The target is a DUF2188 domain-containing protein from Hyphomicrobiales, and the sequence used here may be just one domain of it.

Target sequence: MPIYRLEPVDRDSPHWQRSWHRDVCLVGAASEAEARELAAAVFDQVVRHQGREPLVAPWSNKDLVTCTEADSVPDHMAEGMVALPDGLGGWQLRGQGVDSTEIDS

The binder is a 94-residue minibinder, which starts as: SMTLTKKEFIEVLKKTGEDKKFKKLMKRYKDKIEKTKDPKEREELGRKAALNVYEKAQEVLRKEGVPVEEIEEDLQNHVKEAIKTGLVFEVIVN

Computed backbone of the complex, before any changes:
């Protein structure tokens, strides 16, 4: 099962207004297309009342996000999961088949 | 279309006993951001905090029967605002 590394490259694009996260993530998926879809599902920011309807989720845009196979992965990484740095020195796992992340001090 | 006010959200957190967990999480991010000098790193920490708080808020609201899918934009805006002000001011903890 591949683990993909998705890395943003043009964070100044207005499309990033559609995303909660503008940093690296790891995604367990069968293909690059699936990895990008899973990342978009986790990070996409819903904009319902804005005049920027042309904005697209940046994770599916190959010019905004590179996708390579990951060399190193966190423990318990599995298909359907998205991992991201939590900013507190740890990893947070999201996605299908993963329960809520525990709050840890 | 359904809406959720910030006051209603905080009341749900208090009703479920989750407000202390959110307070602790927000304090961890606040302390880290105050120690971080690079403006880009501070902004990224703010977004990471927003995602974490948003995910946990959805979980709590779903357990309480709130139709989270109908209020996603409102909830996102409340969480973003709380993090901007609560990372500086303790909005959720107050």
């Amino acid at each position: 099962m591949p683990i993909y590394r998705l890395e943003p490259v043009d964070r100044d694009s207005p499309h990033w207004q559609r995303s909660w996260h503008r940093d690296v993530c790891l995604v367990g998926a069968a293909s690059e297309a699936e990895a990008r879809e899973l990342a978009a599902a986790v990070f996409d920011q819903v904009v319902r009342h804005q005049g920027r309807e042309p904005l697209v989720a940046p994770w599916s845009n190959k010019d905004l996000v590179t996708c390579t196979e990951a060399d190193s992965v966190p423990d318990h990484m599995a298909e359907g999961m998205v991992a991201l740095p939590d900013g507190l020195g740890g990893w947070q796992l999201r996605g299908q088949g993963v329960d809520s992340t525990e709050i840890d001090s | 279309s359904m809406t959720l006010t910030k006051k209603e959200f905080i009341e749900v957190l208090k009703k479920t006993g989750e407000d202390k967990k959110f307070k602790k999480l927000m304090k961890r991010y606040k302390d880290k951001i105050e120690k971080t000098k690079d403006p880009k790193e501070r902004e990224e920490l703010g977004r990471k905090a927003a995602l974490n708080v948003y995910e946990k808020a959805q979980e709590v609201l779903r357990k309480e029967g709130v139709p989270v899918e109908e209020i996603e934009e409102d909830l996102q805006n409340h969480v973003k605002e709380a993090i901007k002000t609560g990372l500086v001011f303790e909005v959720i903890v107050n």

The site is made largely of loops. One target loop presents the aromatic W20 and the acidic D23, with the basic R11 nearby. Another runs through P85, D86, G87 and L88 and leads into a strand bearing Q92 and R94. Everything said here about binding, structures and outcomes alike, comes from computed predictions rather than measurements.

At the start, binder helix 2 meets the target's P85–L88 loop through R28, Y29 and K32. Binder helix 3 supplies the other contacts, through E44, L45, K48, L51, N52 and E55. Each step mutates the best design so far, the incumbent, and is judged against it.

## Step 1: Q76E

Q76E, in binder helix 4, has a negative predicted effect, so the starting design remains the incumbent. The glutamine has no stable contact with the target, yet with glutamate the binder cannot be placed reliably. The added negative charge may be unwelcome, but no lost contact explains the result.

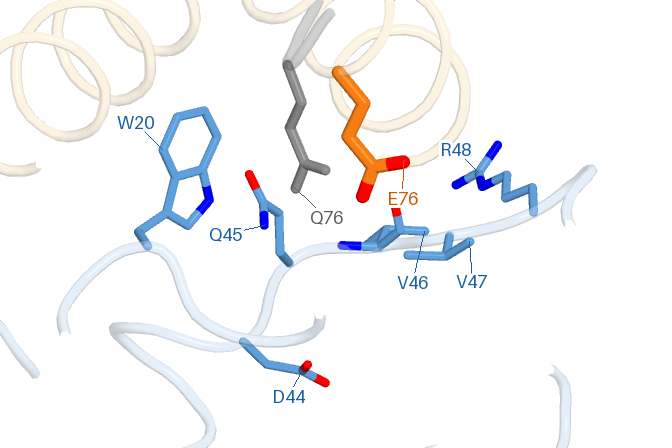
Q76E overlaid on the incumbent's pose near target W20, Q45, V46 and R48, with the old side chain gray, the new one orange and target residues blue. Only one of the repeated predictions is pictured each time, with dashes for its possible hydrogen bonds; the text follows the consensus of the predictions, so the two can differ.

## Step 2: E44Q and N52D

The predicted effect of E44Q with N52D, both in helix 3, is negative. In the incumbent, E44 forms a salt bridge with target R11 while lying near the like-charged D23, and binder N52 rests against target Q92. The variant has no dependable pose. Losing the bridge or putting a charge beside Q92 could each be responsible.

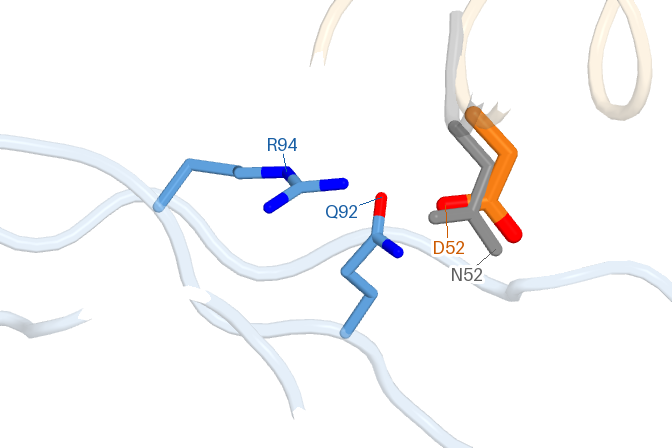
N52D superimposed on the incumbent's pose, with target Q92 and R94.

## Step 3: L25A

L25A shortens a side chain in helix 2, and the prediction is negative. The leucine only grazes target L88, but the alanine variant finds no convincing placement. With so little direct contact at stake, the leucine may matter more as support for the binder's own helices.

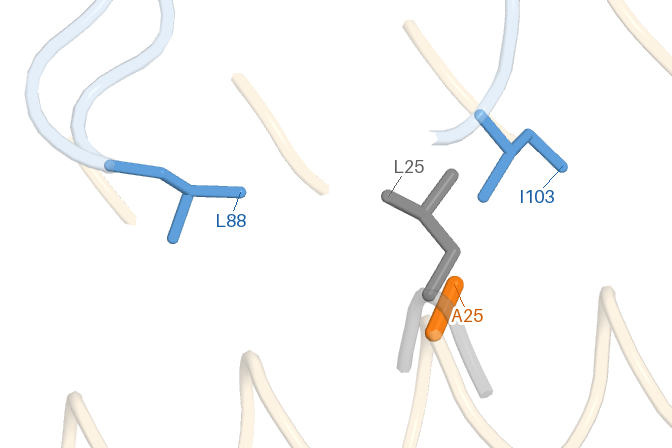
L25A laid onto the incumbent's pose, beside target L88 and I103.

## Step 4: L45N

For L45N, in helix 3, the predicted effect is negative. The leucine lies against target G87, and with asparagine the docking becomes uncertain. Glycine leaves its backbone open to close packing, and a shorter, polar side chain plausibly covers that surface less well.

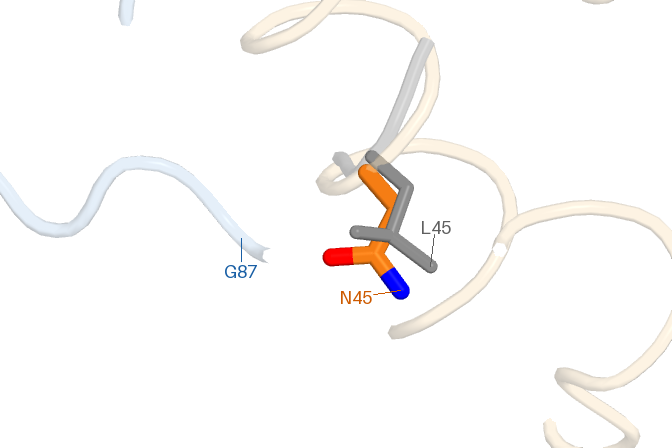
L45N and target G87, shown in the incumbent's pose.

## Step 5: R28K

R28K, in helix 2, is predicted to be neutral and is not kept. Arginine and lysine both lean on target L88. Each carries its charge on a long hydrocarbon stem, which may be all this contact requires.

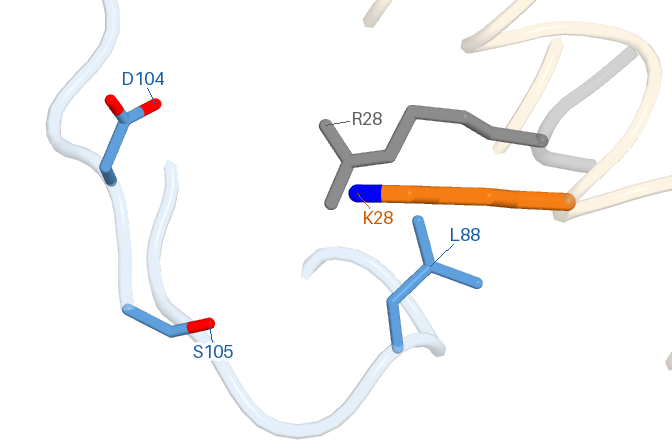
R28K with target L88, D104 and S105.

## Step 6: K24F

Placing an aromatic ring in helix 2 with K24F has a negative predicted effect. The lysine has no lasting partner on the target, and the variant yields no trustworthy complex. The contacts offer no explanation.

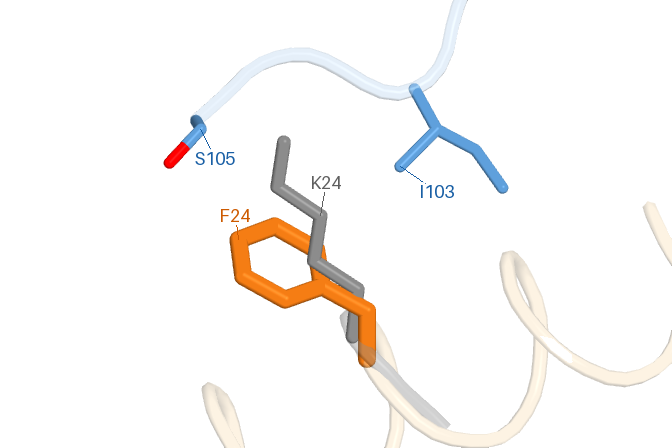
K24F overlaid on the incumbent's pose, near target I103 and S105.

## Step 7: E44Y and R47Q

Together, E44Y and R47Q in helix 3 have a neutral predicted effect, and the incumbent stands. Y44 gives up the salt bridge to target R11 but packs against and hydrogen-bonds to target D23. Q47 loses the arginine's faint touch on target W20.

The binder also shifts: its K48 trades a salt bridge with target D23 for a hydrogen bond to H21, and its E55 gains a hydrogen bond to target Q92. Gains and losses appear to cancel.

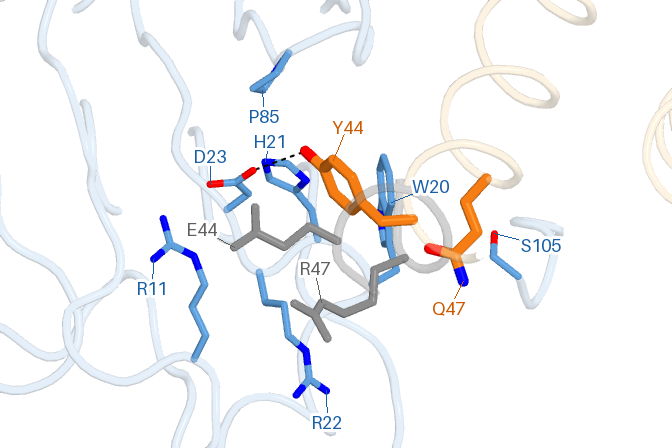
E44Y and R47Q among target R11, W20, H21, R22 and D23.

## Step 8: K48W and E72R

K48W in helix 3 and E72R in helix 4 come out neutral in the prediction, and neither is carried forward. Binder K48 bridges to target D23 and lies against P85 and D86, whereas tryptophan drops the bridge and covers D86 and G87. Binder K32 picks up contact with target L88, and position 72 has no steady partner either way. New packing may offset the lost charge pair, though the second mutation clouds that reading.

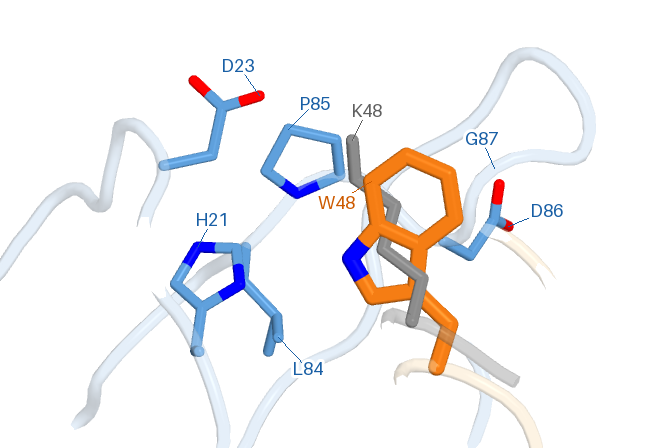
K48W with target H21, D23 and L84 through G87.

## Step 9: L45M and K56Q

The predicted effect is negative when L45M and K56Q enter helix 3 together. Beforehand, L45 sits on target G87 and binder K56 just brushes target T101 and E102. Afterwards, no pose can be assigned with confidence. Either the more flexible methionine or the lost positive charge could be the cause.

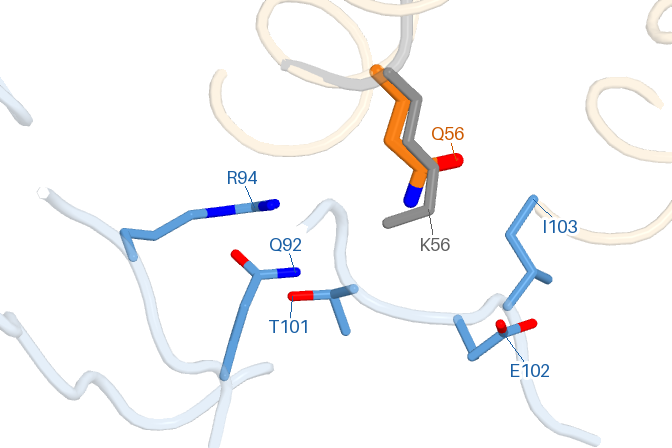
K56Q in the incumbent's pose, with target Q92, R94, T101 and E102.

## Step 10: L45M and E72D

Pairing L45M with E72D also gives a negative predicted effect. Binder E72 has no regular target contact to lose, yet the variant's placement is unresolved. Suspicion falls on L45M, which is shared with the previous step and alters the side chain against target G87, but neither pair isolates it.

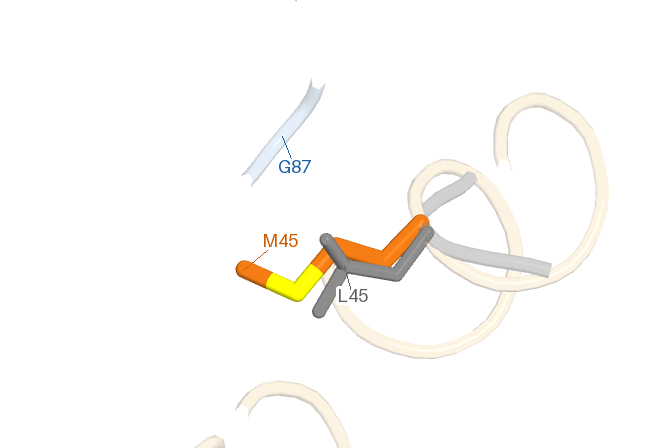
L45M superimposed on the incumbent's pose beside target G87.

## Step 11: R47E

R47E reverses a charge in helix 3, with a negative predicted effect. The arginine makes only glancing contact with target W20, and the glutamate variant does not dock convincingly. Repulsion from nearby target R22 is one possibility, although the contacts do not establish it.

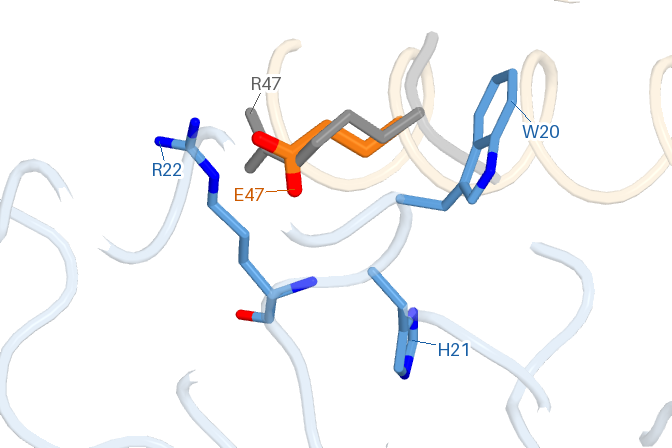
R47E laid onto the incumbent's pose, with target W20, H21 and R22.

## Step 12: L45R

The prediction for L45R is negative, leaving the starting design in place. A long, charged side chain replaces the leucine on target G87, and no reliable arrangement emerges. Every variant carrying asparagine, methionine or arginine here has fared worse, suggesting that leucine's compact, branched, nonpolar shape suits this pose.

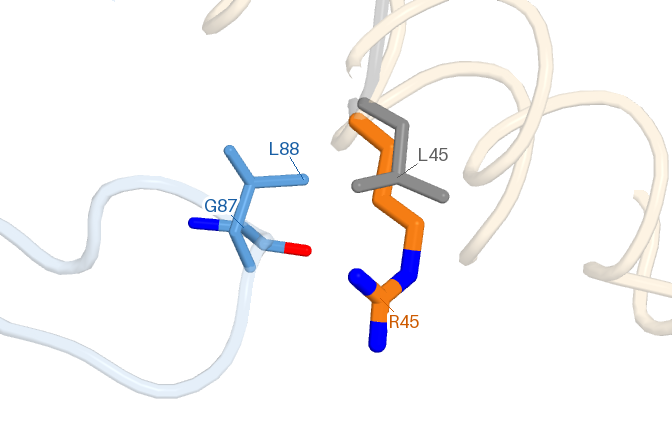
L45R overlaid on the incumbent's pose, near target G87 and L88.

## Step 13: E44R

E44R, another charge reversal in helix 3, has a neutral predicted effect and is not adopted. Position 44 switches its salt bridge from target R11 to D23. Binder K48 loses its own bridge to D23, instead hydrogen-bonding to the backbone of target P85 and touching G87, while binder K32 gains contact with target L88. D23 has in effect changed partners, which may be why little is gained.

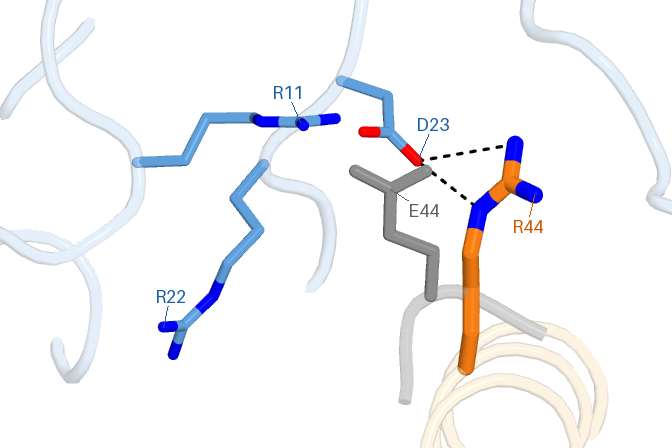
E44R with target R11, R22 and D23.

## Step 14: E59R

E59R, farther along helix 3, has a large positive predicted effect, and this variant becomes the incumbent. The glutamate has no steady target contact. With arginine the pose shifts, and the new side chain hydrogen-bonds to the backbone of target L93 and lies against V98.

Arginine has both reach and hydrogen-bond donors suited to a backbone carbonyl, so it plausibly gives the helix a new anchor. The benefit comes despite the like charge of target R94 close by.

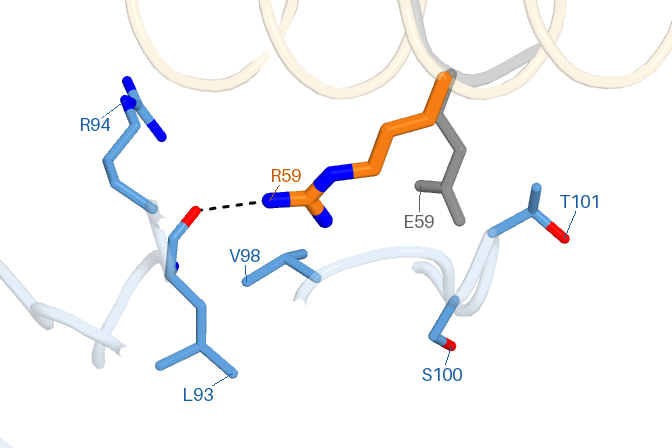
E59R with the old binder laid onto the new pose, beside target L93, R94, V98 and S100.

## Step 15: K63Y

Adding K63Y to helix 3 has a strongly negative predicted effect, so the incumbent keeps E59R alone. Neither lysine nor tyrosine holds a steady contact with the target, and the interface contacts leave this large setback unexplained.

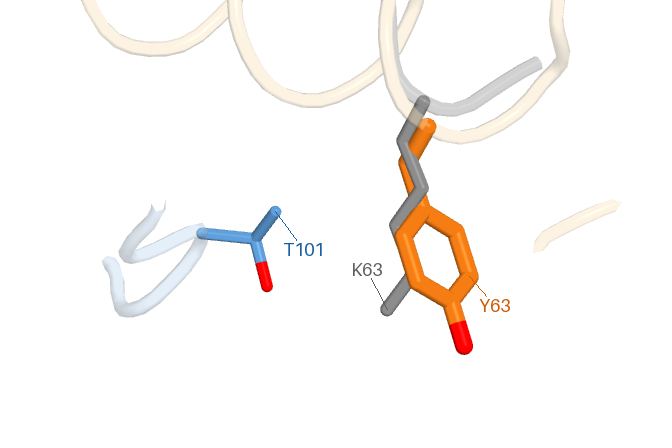
K63Y near target T101.

## Step 16: K48Y

The predicted effect of K48Y is positive, and it joins E59R in the incumbent. The lysine forms a salt bridge with target D23 and touches D86. Tyrosine keeps D23 as a hydrogen-bond partner and spreads its ring across target H21, L84, P85, D86 and G87. The hydrogen bond from this position's backbone to target Q92 survives.

Elsewhere, binder R59 gains a hydrogen bond to the backbone of target V98, while binder E44 comes near the like-charged target D23. Broader packing probably outweighs both that repulsion and the lost bridge.

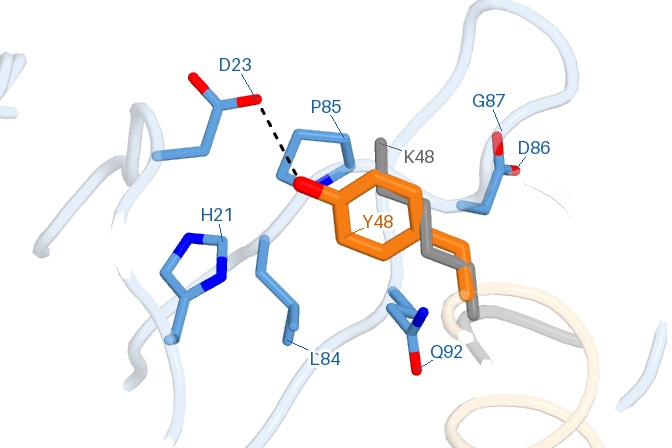
K48Y among target H21, D23, L84 through G87, and Q92.

## Step 17: Y48F and L51F

Y48F and L51F, both in helix 3, have a positive predicted effect and pass into the incumbent. F48 stays on target P85, D86 and G87 but loses H21, L84 and the hydrogen bonds to D23 and Q92. Binder L51 touches target W20 and bonds through its backbone to R94. F51 gives up that bond and reaches target W20, F43 and L84, a hydrophobic cluster well suited to an aromatic ring.

The pose moves, bringing binder A50 onto target W20 and binder R47 against target R22 despite their like charges. Binder N52 loses its packing and backbone bond with target Q92, and binder K56 leaves target I103. Nonpolar packing seems to repay the lost hydrogen bonds, though this step alone cannot divide the credit.

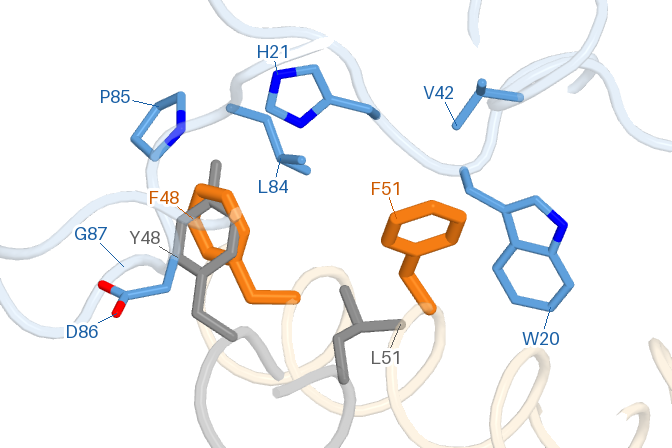
Y48F and L51F with target W20, H21, V42 and L84 through G87.

## Step 18: F51L

F51L restores the leucine while keeping F48, and its predicted effect is negative, so F51 stays. Leucine retains target W20 but loses F43 and L84. As the pose shifts, backbone hydrogen bonds return from binder L51 to target R94 and from binder F48 and N52 to target Q92. The contacts of binder R47 with target R22 and binder A50 with target W20 disappear.

This reversal isolates position 51: alongside F48, phenylalanine is preferred, probably for its fuller hydrophobic packing. It does not show whether Y48F helps on its own.

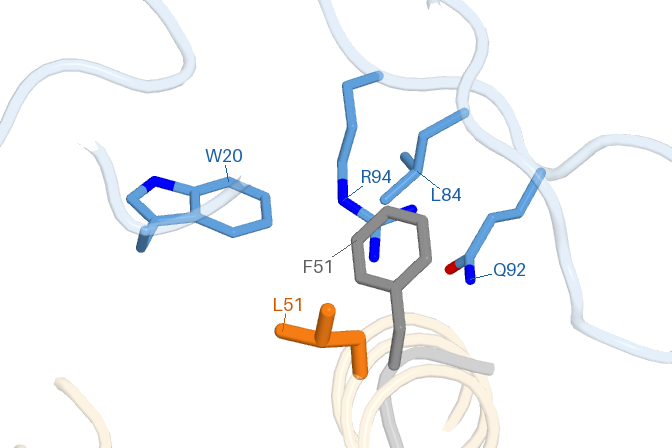
F51L with the old binder laid onto the new pose, near target W20, L84, Q92 and R94.

## The resulting design

The best design overall comes from step 17: SMTLTKKEFIEVLKKTGEDKKFKKLMKRYKDKIEKTKDPKEREELGRFAAFNVYEKAQRVLRKEGVPVEEIEEDLQNHVKEAIKTGLVFEVIVN

It carries K48F, L51F and E59R relative to the start. Their combined predicted effect is strongly positive, and the interface is modelled with confidence.

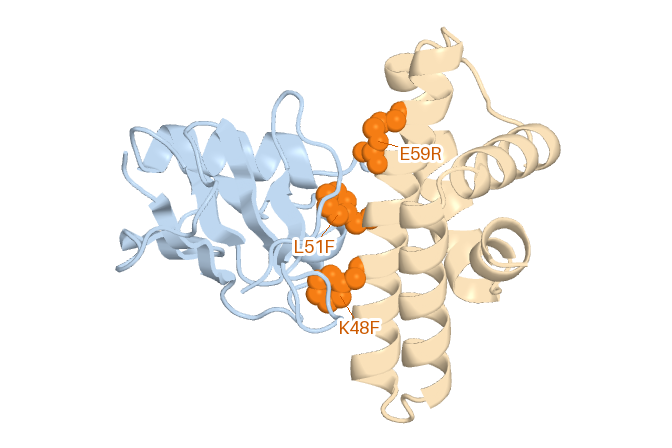
The whole final complex, with the target pale blue, the binder pale orange and the side chains that differ from the start as orange spheres.

## What this target wants

The predictions favor a binder whose helix 3 presents two aromatic rings and an arginine. Phenylalanine at 51 engages target W20, F43 and L84. A ring at 48 covers target P85 through G87: tyrosine improves on lysine and phenylalanine serves in the best design, while tryptophan, tried only with another mutation, brings no gain. Arginine at 59 ends up forming a salt bridge with target D99 and a hydrogen bond to S100.

Unchanged residues complete the modelled interface. Binder R28, Y29 and K32 hold the target's D86–L88 stretch through packing and hydrogen bonds to its backbone, with lysine an acceptable substitute at 28. The polar N52 and acidic E55 of the binder engage target R94, and N52 also bonds to Q92. Binder A50, Y54, Q76, V79 and K80 gather around target W20. Helix 4 also reaches target Q45 and V46, and its E73 forms a salt bridge with target R48.

The predictions favor keeping leucine at binder positions 25 and 45, and avoiding K24F, R47E, Q76E and especially K63Y, even though those four positions show little or no direct contact when mutated. Reshuffling polar partners around target R11 and D23 brings no predicted gain. The favored binder covers the target's hydrophobic cluster and neighboring loop with aromatic side chains and places polar anchors around them.